Sequence variants of a minibinder against a uracil-DNA glycosylase-like protein

The target is a uracil-DNA glycosylase-like domain-containing protein from Bacillota, possibly represented here by a single domain. Its binding site spans strands, loops and helices, mixing nonpolar patches with polar and charged side chains. The binder is a 65-residue minibinder with three helices. All structures and effects on binding are computed predictions, not measurements.

Target sequence: MSRIQTSAAVEKHSIPPFFGDDSQILILGSFPSVKSRESGFYYGHPQNRFWRVLSSVFDAPLPQTIEQKQEFLRTRHIALWDVAAECSIRGSADSSISAVTANDIAPLLRSTQIKAVFLNGQTAQKLFRKYLSEETAKFGCTVTALPSTSPANASYSLEKLAAEWGSAIRTVLMI

Starting binder sequence: QWLGPDEFFRSFIANNDVTEENLAKQYKKFKREFRKHMSKHGVDEDVIDILLEFFFEGMAFYVAQ

In silico complex, binder last:
């Protein structure tokens, strides 16, 4: 007979960080989108403006393939990750267990030249403050929240995003 | 009555006329109802915040087809 599941067992996992030994900037989202998890690389949803924002900031061709995106980031010393490692709900309505576990970014910070952390959107900012801010403070890098590149941030045009993201990025990269 | 996050989303889509023109309004309604439902059933606000980002992208994908 069929098994009836009385709980919504939702378990989603982050994807690995992208970085190089010479990374100077770490950009953190909250948790990777469905499209990012399906493709295996960041900001894969076609309506997310992340790649267009970076293309505008650096006055460079829009990267389209994963390999182009990786080369775009590598040559510009940008690392990517997310605050949450896992997002899950288990159990029933009366005994639900839900959790966020955070990625441990300290090993990444120790092994790179990262001097600035940028938080992509308010959810990333809230999660970072809750889970990562105390440990991160030990490394002396700056932490700056930036307006979300998600299409859900409807009040920000591509031009406004590029202005704010560009200001922050150029300050760190001295460009 | 508990509905899991994906079941709640599918039920919302089935019971609401979500279009490109009303996406912002419908997502605002979805956020309010989803948070109420999940919070009533003890789901942490951090999990709800993450899931709402997923569901915006899902809703935007749905209306673009």
């Amino acid at each position: 007979m069929s098994r009836i599941q009385t709980s919504a067992a939702v378990e989603k996992h982050s994807i690995p960080p992208f970085f190089g030994d010479d990374s100077q900037i770490l950009i953190l989202g909250s948790f990777p989108s469905v499209k990012s998890r399906e493709s295996g690389f960041y900001y894969g949803h076609p309506q997310n403006r992340f790649w267009r924002v970076l293309s505008s900031v650096f006055d460079a061709p829009l990267p389209q393939t994963i390999e182009q995106k990786q080369e775009f980031l590598r040559t510009r010393h940008i690392a990517l990750w997310d605050v949450a490692a896992e997002c899950s709900i288990r159990g029933s309505a009366d005994s639900s267990i839900s959790a966020v576990t955070a990625n441990d970014i300290a090993p990444l910070l120790r092994s790179t030249q990262i001097k600035a952390v940028f938080l992509n959107g308010q959810t990333a900012q809230k999660l970072f403050r809750k889970y990562l801010s105390e440990e991160t403070a030990k490394f002396g890098c700056t932490v700056t929240a930036l307006p979300s590149t998600s299409p859900a941030n409807a009040s920000y045009s591509l031009e406004k995003l590029a202005a704010e993201w560009g200001s922050a990025i150029r300050t760190v990269l001295m460009i | 009555q508990w509905l899991g996050p994906d079941e709640f989303f599918r039920s919302f889509i089935a019971n609401n006329d979500v279009t490109e023109e009303n996406l912002a309004k419908q997502y605002k309604k979805f956020k309010r109802e989803f948070r109420k439902h999940m919070s009533k059933h003890g789901v942490d606000e951090d999990v709800i915040d993450i899931l709402l980002e997923f569901f915006f992208e899902g809703m935007a994908f749905y209306v673009a087809q």

Binder helix 3 supplies most of the starting interface. Its V47 and I50 cover a patch formed by target F31, C87, I89, S98, A99 and L127, while its D46 and E53 make polar contacts alongside. Edits always refer to the binder, and each mutant is compared with the parent sequence, meaning the best design up to that point.

Mutant 1. A24H, in helix 2, comes out ahead in the prediction. The alanine has no consistent contact with the target, whereas the histidine reaches target A152 and A154. The larger side chain probably helps by extending the interface onto this loop, where small residues leave room for a ring. A24H is carried forward.

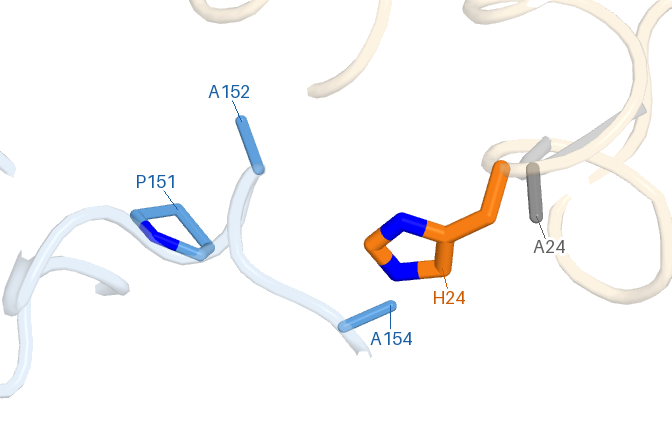
A24H beside target P151, A152 and A154, with the old side chain in gray, the new one in orange and target residues in blue. In every panel, a dashed line is a polar contact in that particular model; only those that persist from model to model count as bonds in the text.

Mutant 2. F9P, in helix 1, underperforms in silico and is dropped. Neither residue engages the target steadily, yet the binder changes position and its H24 loses contact with target A152. Proline lacks the backbone hydrogen that a helix uses for bonding, so an indirect effect through the binder's fold is plausible.

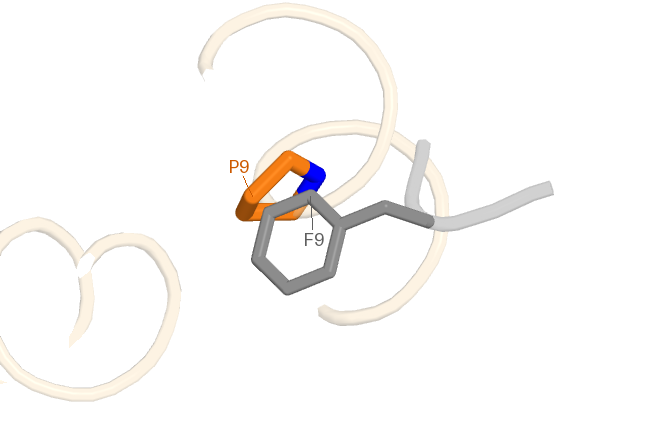
F9P, with the earlier binder superimposed on the new pose and no target residue near enough to draw.

Mutant 3. With L51Q, in helix 3, the modelled interaction gets weaker. The leucine only grazes target S7 and V10, and the glutamine settles against target I89. A polar amide is probably a poor partner for that hydrocarbon side chain, and the leucine may also support the binder's own packing. L51 stays.

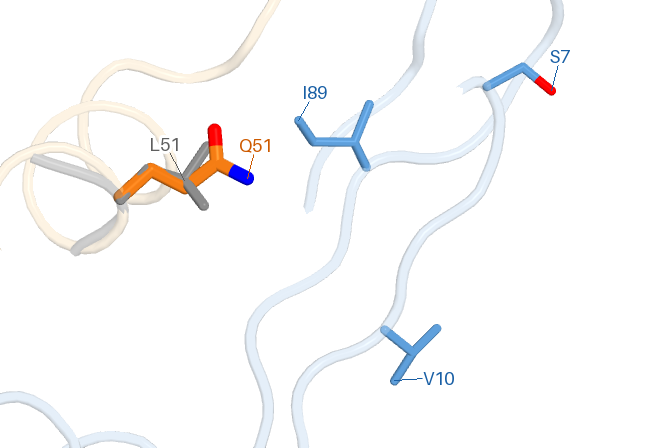
L51Q with target S7, V10 and I89.

Mutant 4. D46E, early in helix 3, is less likely to bind, by the model. The glutamate preserves the aspartate's salt bridge to target K130, its hydrogen bond to Y131 and its packing against V100 and L127, and also leans on K130 and Y131. Elsewhere, binder H24 loses target A152. The local contacts do not explain the decline, although the longer side chain may alter how the binder sits. D46 is retained.

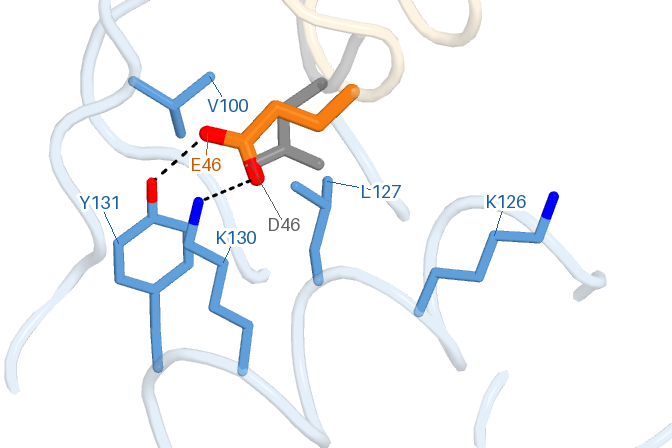
D46E among target V100, K126, L127, K130 and Y131.

Mutant 5. L51D, in helix 3, falls far behind in the prediction and is discarded. The leucine lightly brushes target S7 and V10, but the mutant cannot be placed reliably, so its contacts are unknown. Taken with L51Q, the result suggests that this position needs nonpolar character and that a charge costs more than a neutral amide.

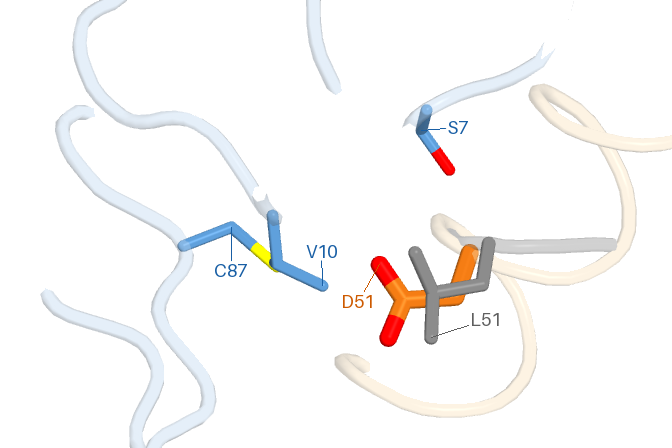
L51D overlaid on the pose of the parent sequence, with target S7, V10 and C87.

Mutant 6. A60L, late in helix 3, makes the modelled interaction much stronger. The alanine scarcely reaches target Q47, whereas the leucine rests against target H45. Contacts also appear between binder P5 and target I89, binder D46 and target K130, and binder E57 and target V34. The added nonpolar bulk may fill a gap beside the target loop and help seat the whole helix. A60L joins the parent sequence.

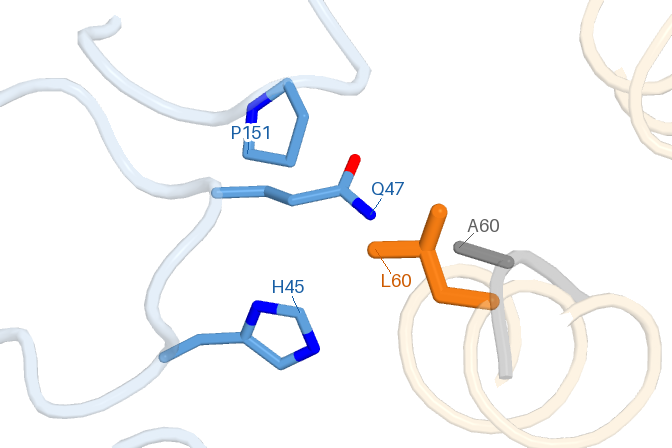
A60L near target H45, Q47 and P151.

Mutant 7. I50Y, in helix 3, is far less likely to bind, by the model. The isoleucine nestles among target F31, C87 and L127, and with tyrosine no dependable arrangement of the complex emerges. A long aromatic side chain tipped with a hydroxyl is probably too large for this hydrophobic patch. I50 is kept.

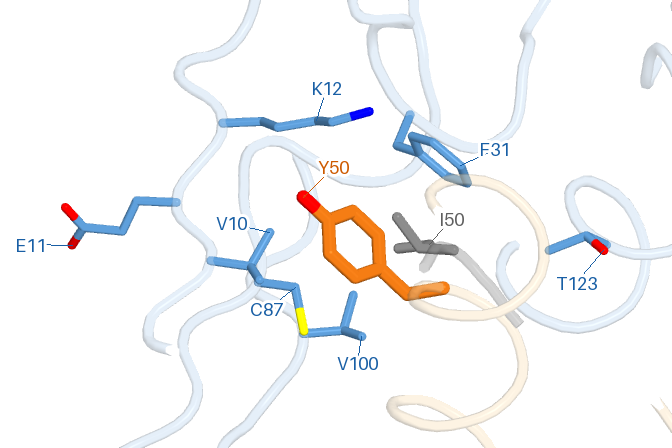
I50Y with surrounding target residues, including F31, C87, V100 and T123.

Mutant 8. L52I and F54Q, both in helix 3, together outperform the parent sequence in silico. Position 52 has no persistent target contact before or after. Binder F54 lies against target K12 and V34, while the glutamine hydrogen-bonds to target R37 and the backbone of P32. Binder E57 gains a hydrogen bond to target S33 and binder D44 gains packing against target S98, though binder L51 loses target V10. The amide appears to suit these polar partners, but neither edit is tested alone, so neither can take the credit. Both are carried forward.

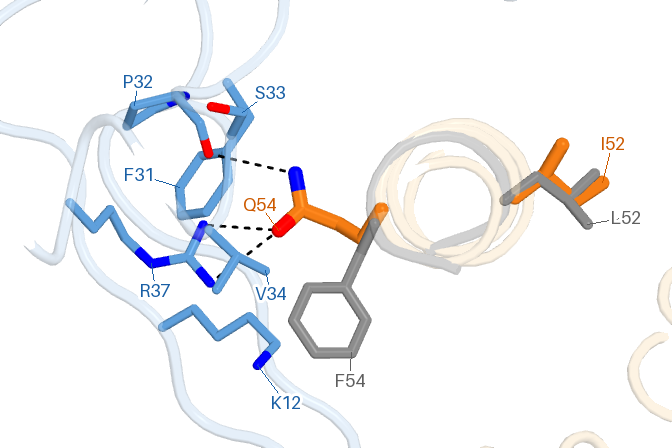
F54Q and L52I, shown with target K12, F31, P32, S33, V34 and R37.

Mutant 9. Combining V43Y, in the loop before helix 3, with I50F, in that helix, leaves the modelled interaction much weaker. The valine's contact with target I89 disappears, and the tyrosine finds no steady partner. At position 50, phenylalanine keeps target F31 but trades C87 and L127 for E86 and I97. The binder moves, gaining contacts through its H24, E53 and L60 while its W2, P5 and D44 lose their links to target A93, I89 and S98, respectively. Crowding at position 50 would agree with I50Y, but V43Y may contribute too. Neither edit is kept.

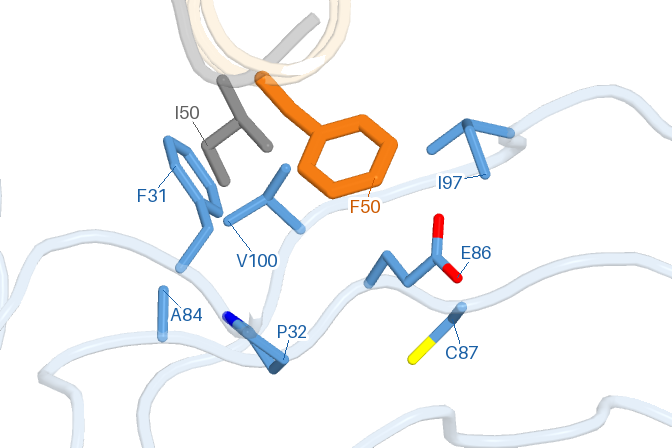
I50F amid target residues including F31, E86, C87 and I97.

Mutant 10. Q54L, in helix 3, comes out about level in the prediction. The hydrogen bonds to target P32 and R37 give way to nonpolar contact with target F31, and binder E57 loses its bond to target S33. The new packing may offset the lost polar contacts, which suggests that glutamine's bonds are not essential. The parent sequence keeps Q54.

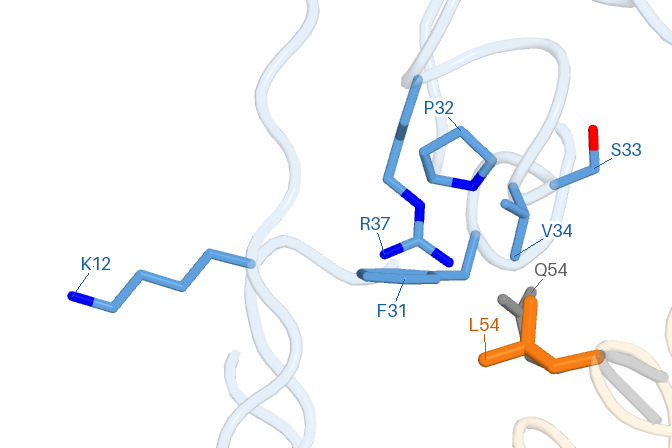
Q54L alongside target K12, F31, P32, S33, V34 and R37.

Mutant 11. The helix 3 edit L60F underperforms in silico. In the current parent sequence the leucine sits against target Q47, and the phenylalanine does likewise, while the distant contact between binder W2 and target A93 is lost. The local contacts offer no clear reason, though a rigid ring may fit less well than leucine. L60 remains.

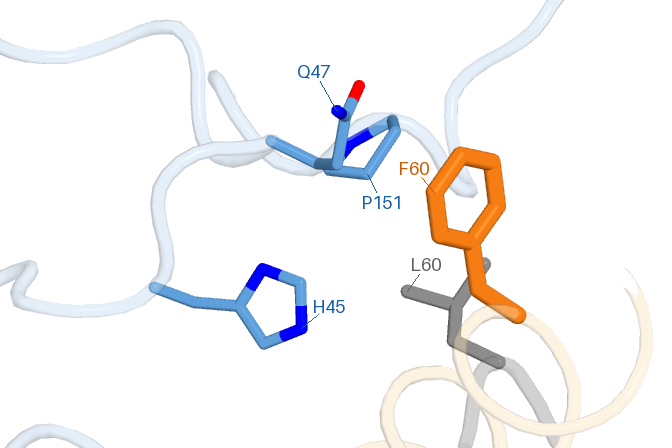
L60F next to target H45, Q47 and P151.

Mutant 12. With D49N, in helix 3, the modelled interaction is essentially unchanged. The aspartate forms a salt bridge with target K126, whereas the neutral asparagine only skims target T123 and K126. The bridge seems to add little, as is common for charge pairs that compete with water. The edit is not adopted.

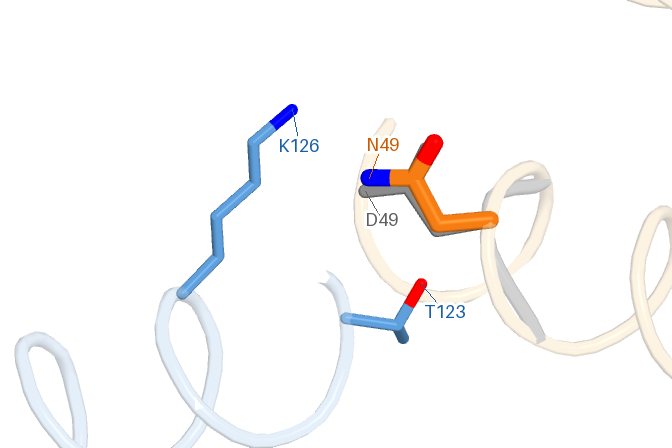
D49N with target T123 and K126.

Mutant 13. D44S, in the loop before helix 3, and F56E, within the helix, together come out behind in the prediction. Binder D44 lies against target S98 and makes a backbone hydrogen bond to it, while serine has only marginal contact with target A99. Binder F56 covers target P151 and A152, but glutamate retains just A152. Binder H24 also loses target A152 and A154, and binder Q54 loses its bond to target R37. A looser binder loop or a charge beside the nonpolar target loop could each be responsible. Both edits are dropped.

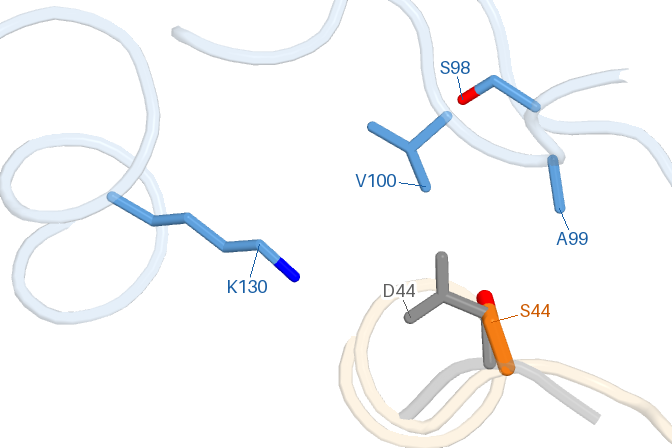
D44S beside target S98, A99, V100 and K130.

Mutant 14. A binder carrying the loop edit D44Y and the helix 3 edit E53S is much less likely to bind, by the model. In the parent sequence, D44 holds target S98, and E53 hydrogen-bonds to target S30 and T123. The mutant yields no trustworthy placement for comparison. Serine is probably too short to replace the glutamate, and tyrosine may crowd the loop, but their effects cannot be separated. The parent sequence stands.

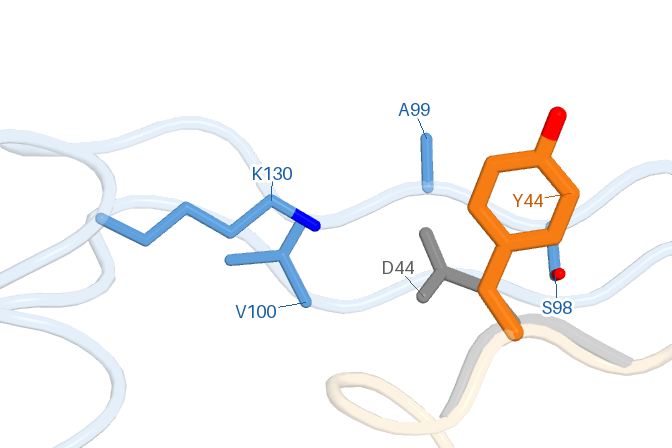
D44Y superimposed on the pose of the parent sequence, with target S98, A99, V100 and K130.

Mutant 15. H24R in helix 2, paired with D46E in helix 3, underperforms by a wide margin in silico. Arginine replaces histidine's packing against target A152 and A154 with a hydrogen bond to the backbone of target P151. Glutamate keeps target L127 and the K130 salt bridge but loses V100 and Y131. The binder is repositioned, forming new contacts through its D49, E53 and E57 while shedding packing at its W2, P5 and D44. D46E is already unfavorable alone in an earlier parent sequence, and H24R may add to the cost. Neither is retained.

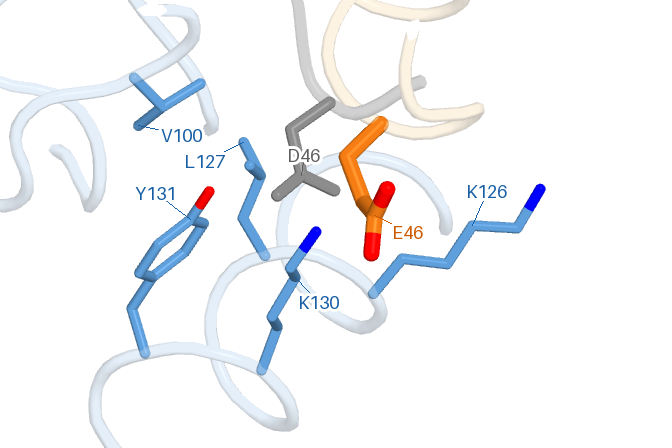
D46E shown with target V100, K126, L127, K130 and Y131.

Mutant 16. The modelled interaction gets far weaker with E57R and L60V, both in helix 3. Binder E57 hydrogen-bonds to target S33 and the backbone of V34 and K35, whereas arginine merely rests against target S33 and H45. At position 60, valine keeps target Q47 and adds H45. Binder Q54 also loses its bond to target R37. A carboxylate can accept hydrogen bonds from backbone amides and arginine cannot, which makes E57R a plausible cause, although L60V is not tested separately. Both edits are rejected.

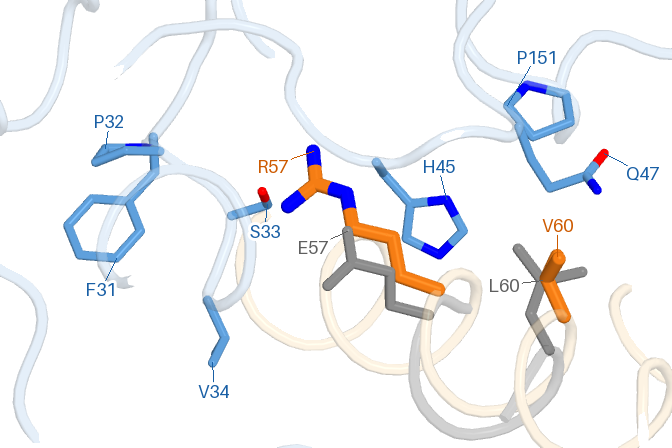
E57R and L60V with nearby target residues, including S33, V34, H45 and Q47.

Mutant 17. F56W, in helix 3, comes out behind in the prediction. Either ring lies against target P151 and A152, so the contacts do not account for the difference. The bulkier indole may simply match this loop less closely. F56 stays.

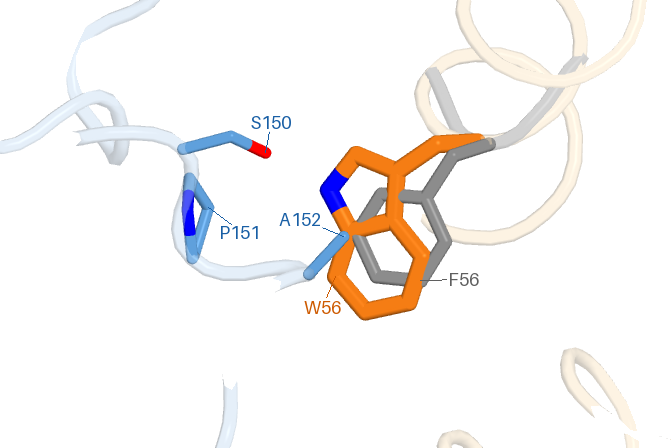
F56W beside target S150, P151 and A152.

The best design overall is mutant 8, which carries A24H, L52I, F54Q and A60L. It far outperforms the starting sequence in silico, and its interface is predicted with confidence.

Final binder sequence: QWLGPDEFFRSFIANNDVTEENLHKQYKKFKREFRKHMSKHGVDEDVIDILIEQFFEGMLFYVAQ

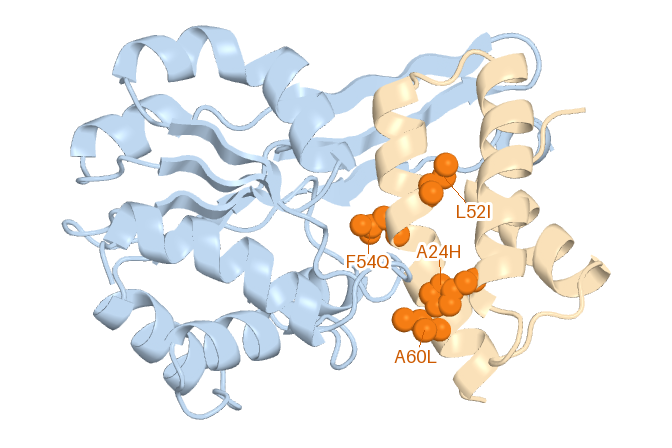
The final complex, with the target in pale blue, the binder in pale orange and side chains that differ from the start as orange spheres.

For this target, the predictions favor a helix with compact nonpolar side chains at its center. Binder V47 and I50 cover the patch around target F31, C87, I89 and L127, supported by binder P5 and V43 against target I89. Toward the edges, they favor leucine at binder position 60, beside target H45 and Q47, and histidine at 24 and phenylalanine at 56, against the target loop from P151 to A154. Leucine is preferred at binder position 51 despite its scant contact.

The favored polar arrangement has a short acid at binder position 46 for target K130 and Y131, glutamate at 53 for target S30 and T123, glutamate at 57 for target S33 to K35, and binder D44 against target S98. The evidence for positions 44, 53 and 57 comes from their contacts and from paired edits only. Binder position 54 accepts glutamine or leucine, and position 49 aspartate or asparagine. The predictions argue against proline at 9, aromatic rings at 50, polar or charged residues at 51, and further enlargement at 46, 56 or 60.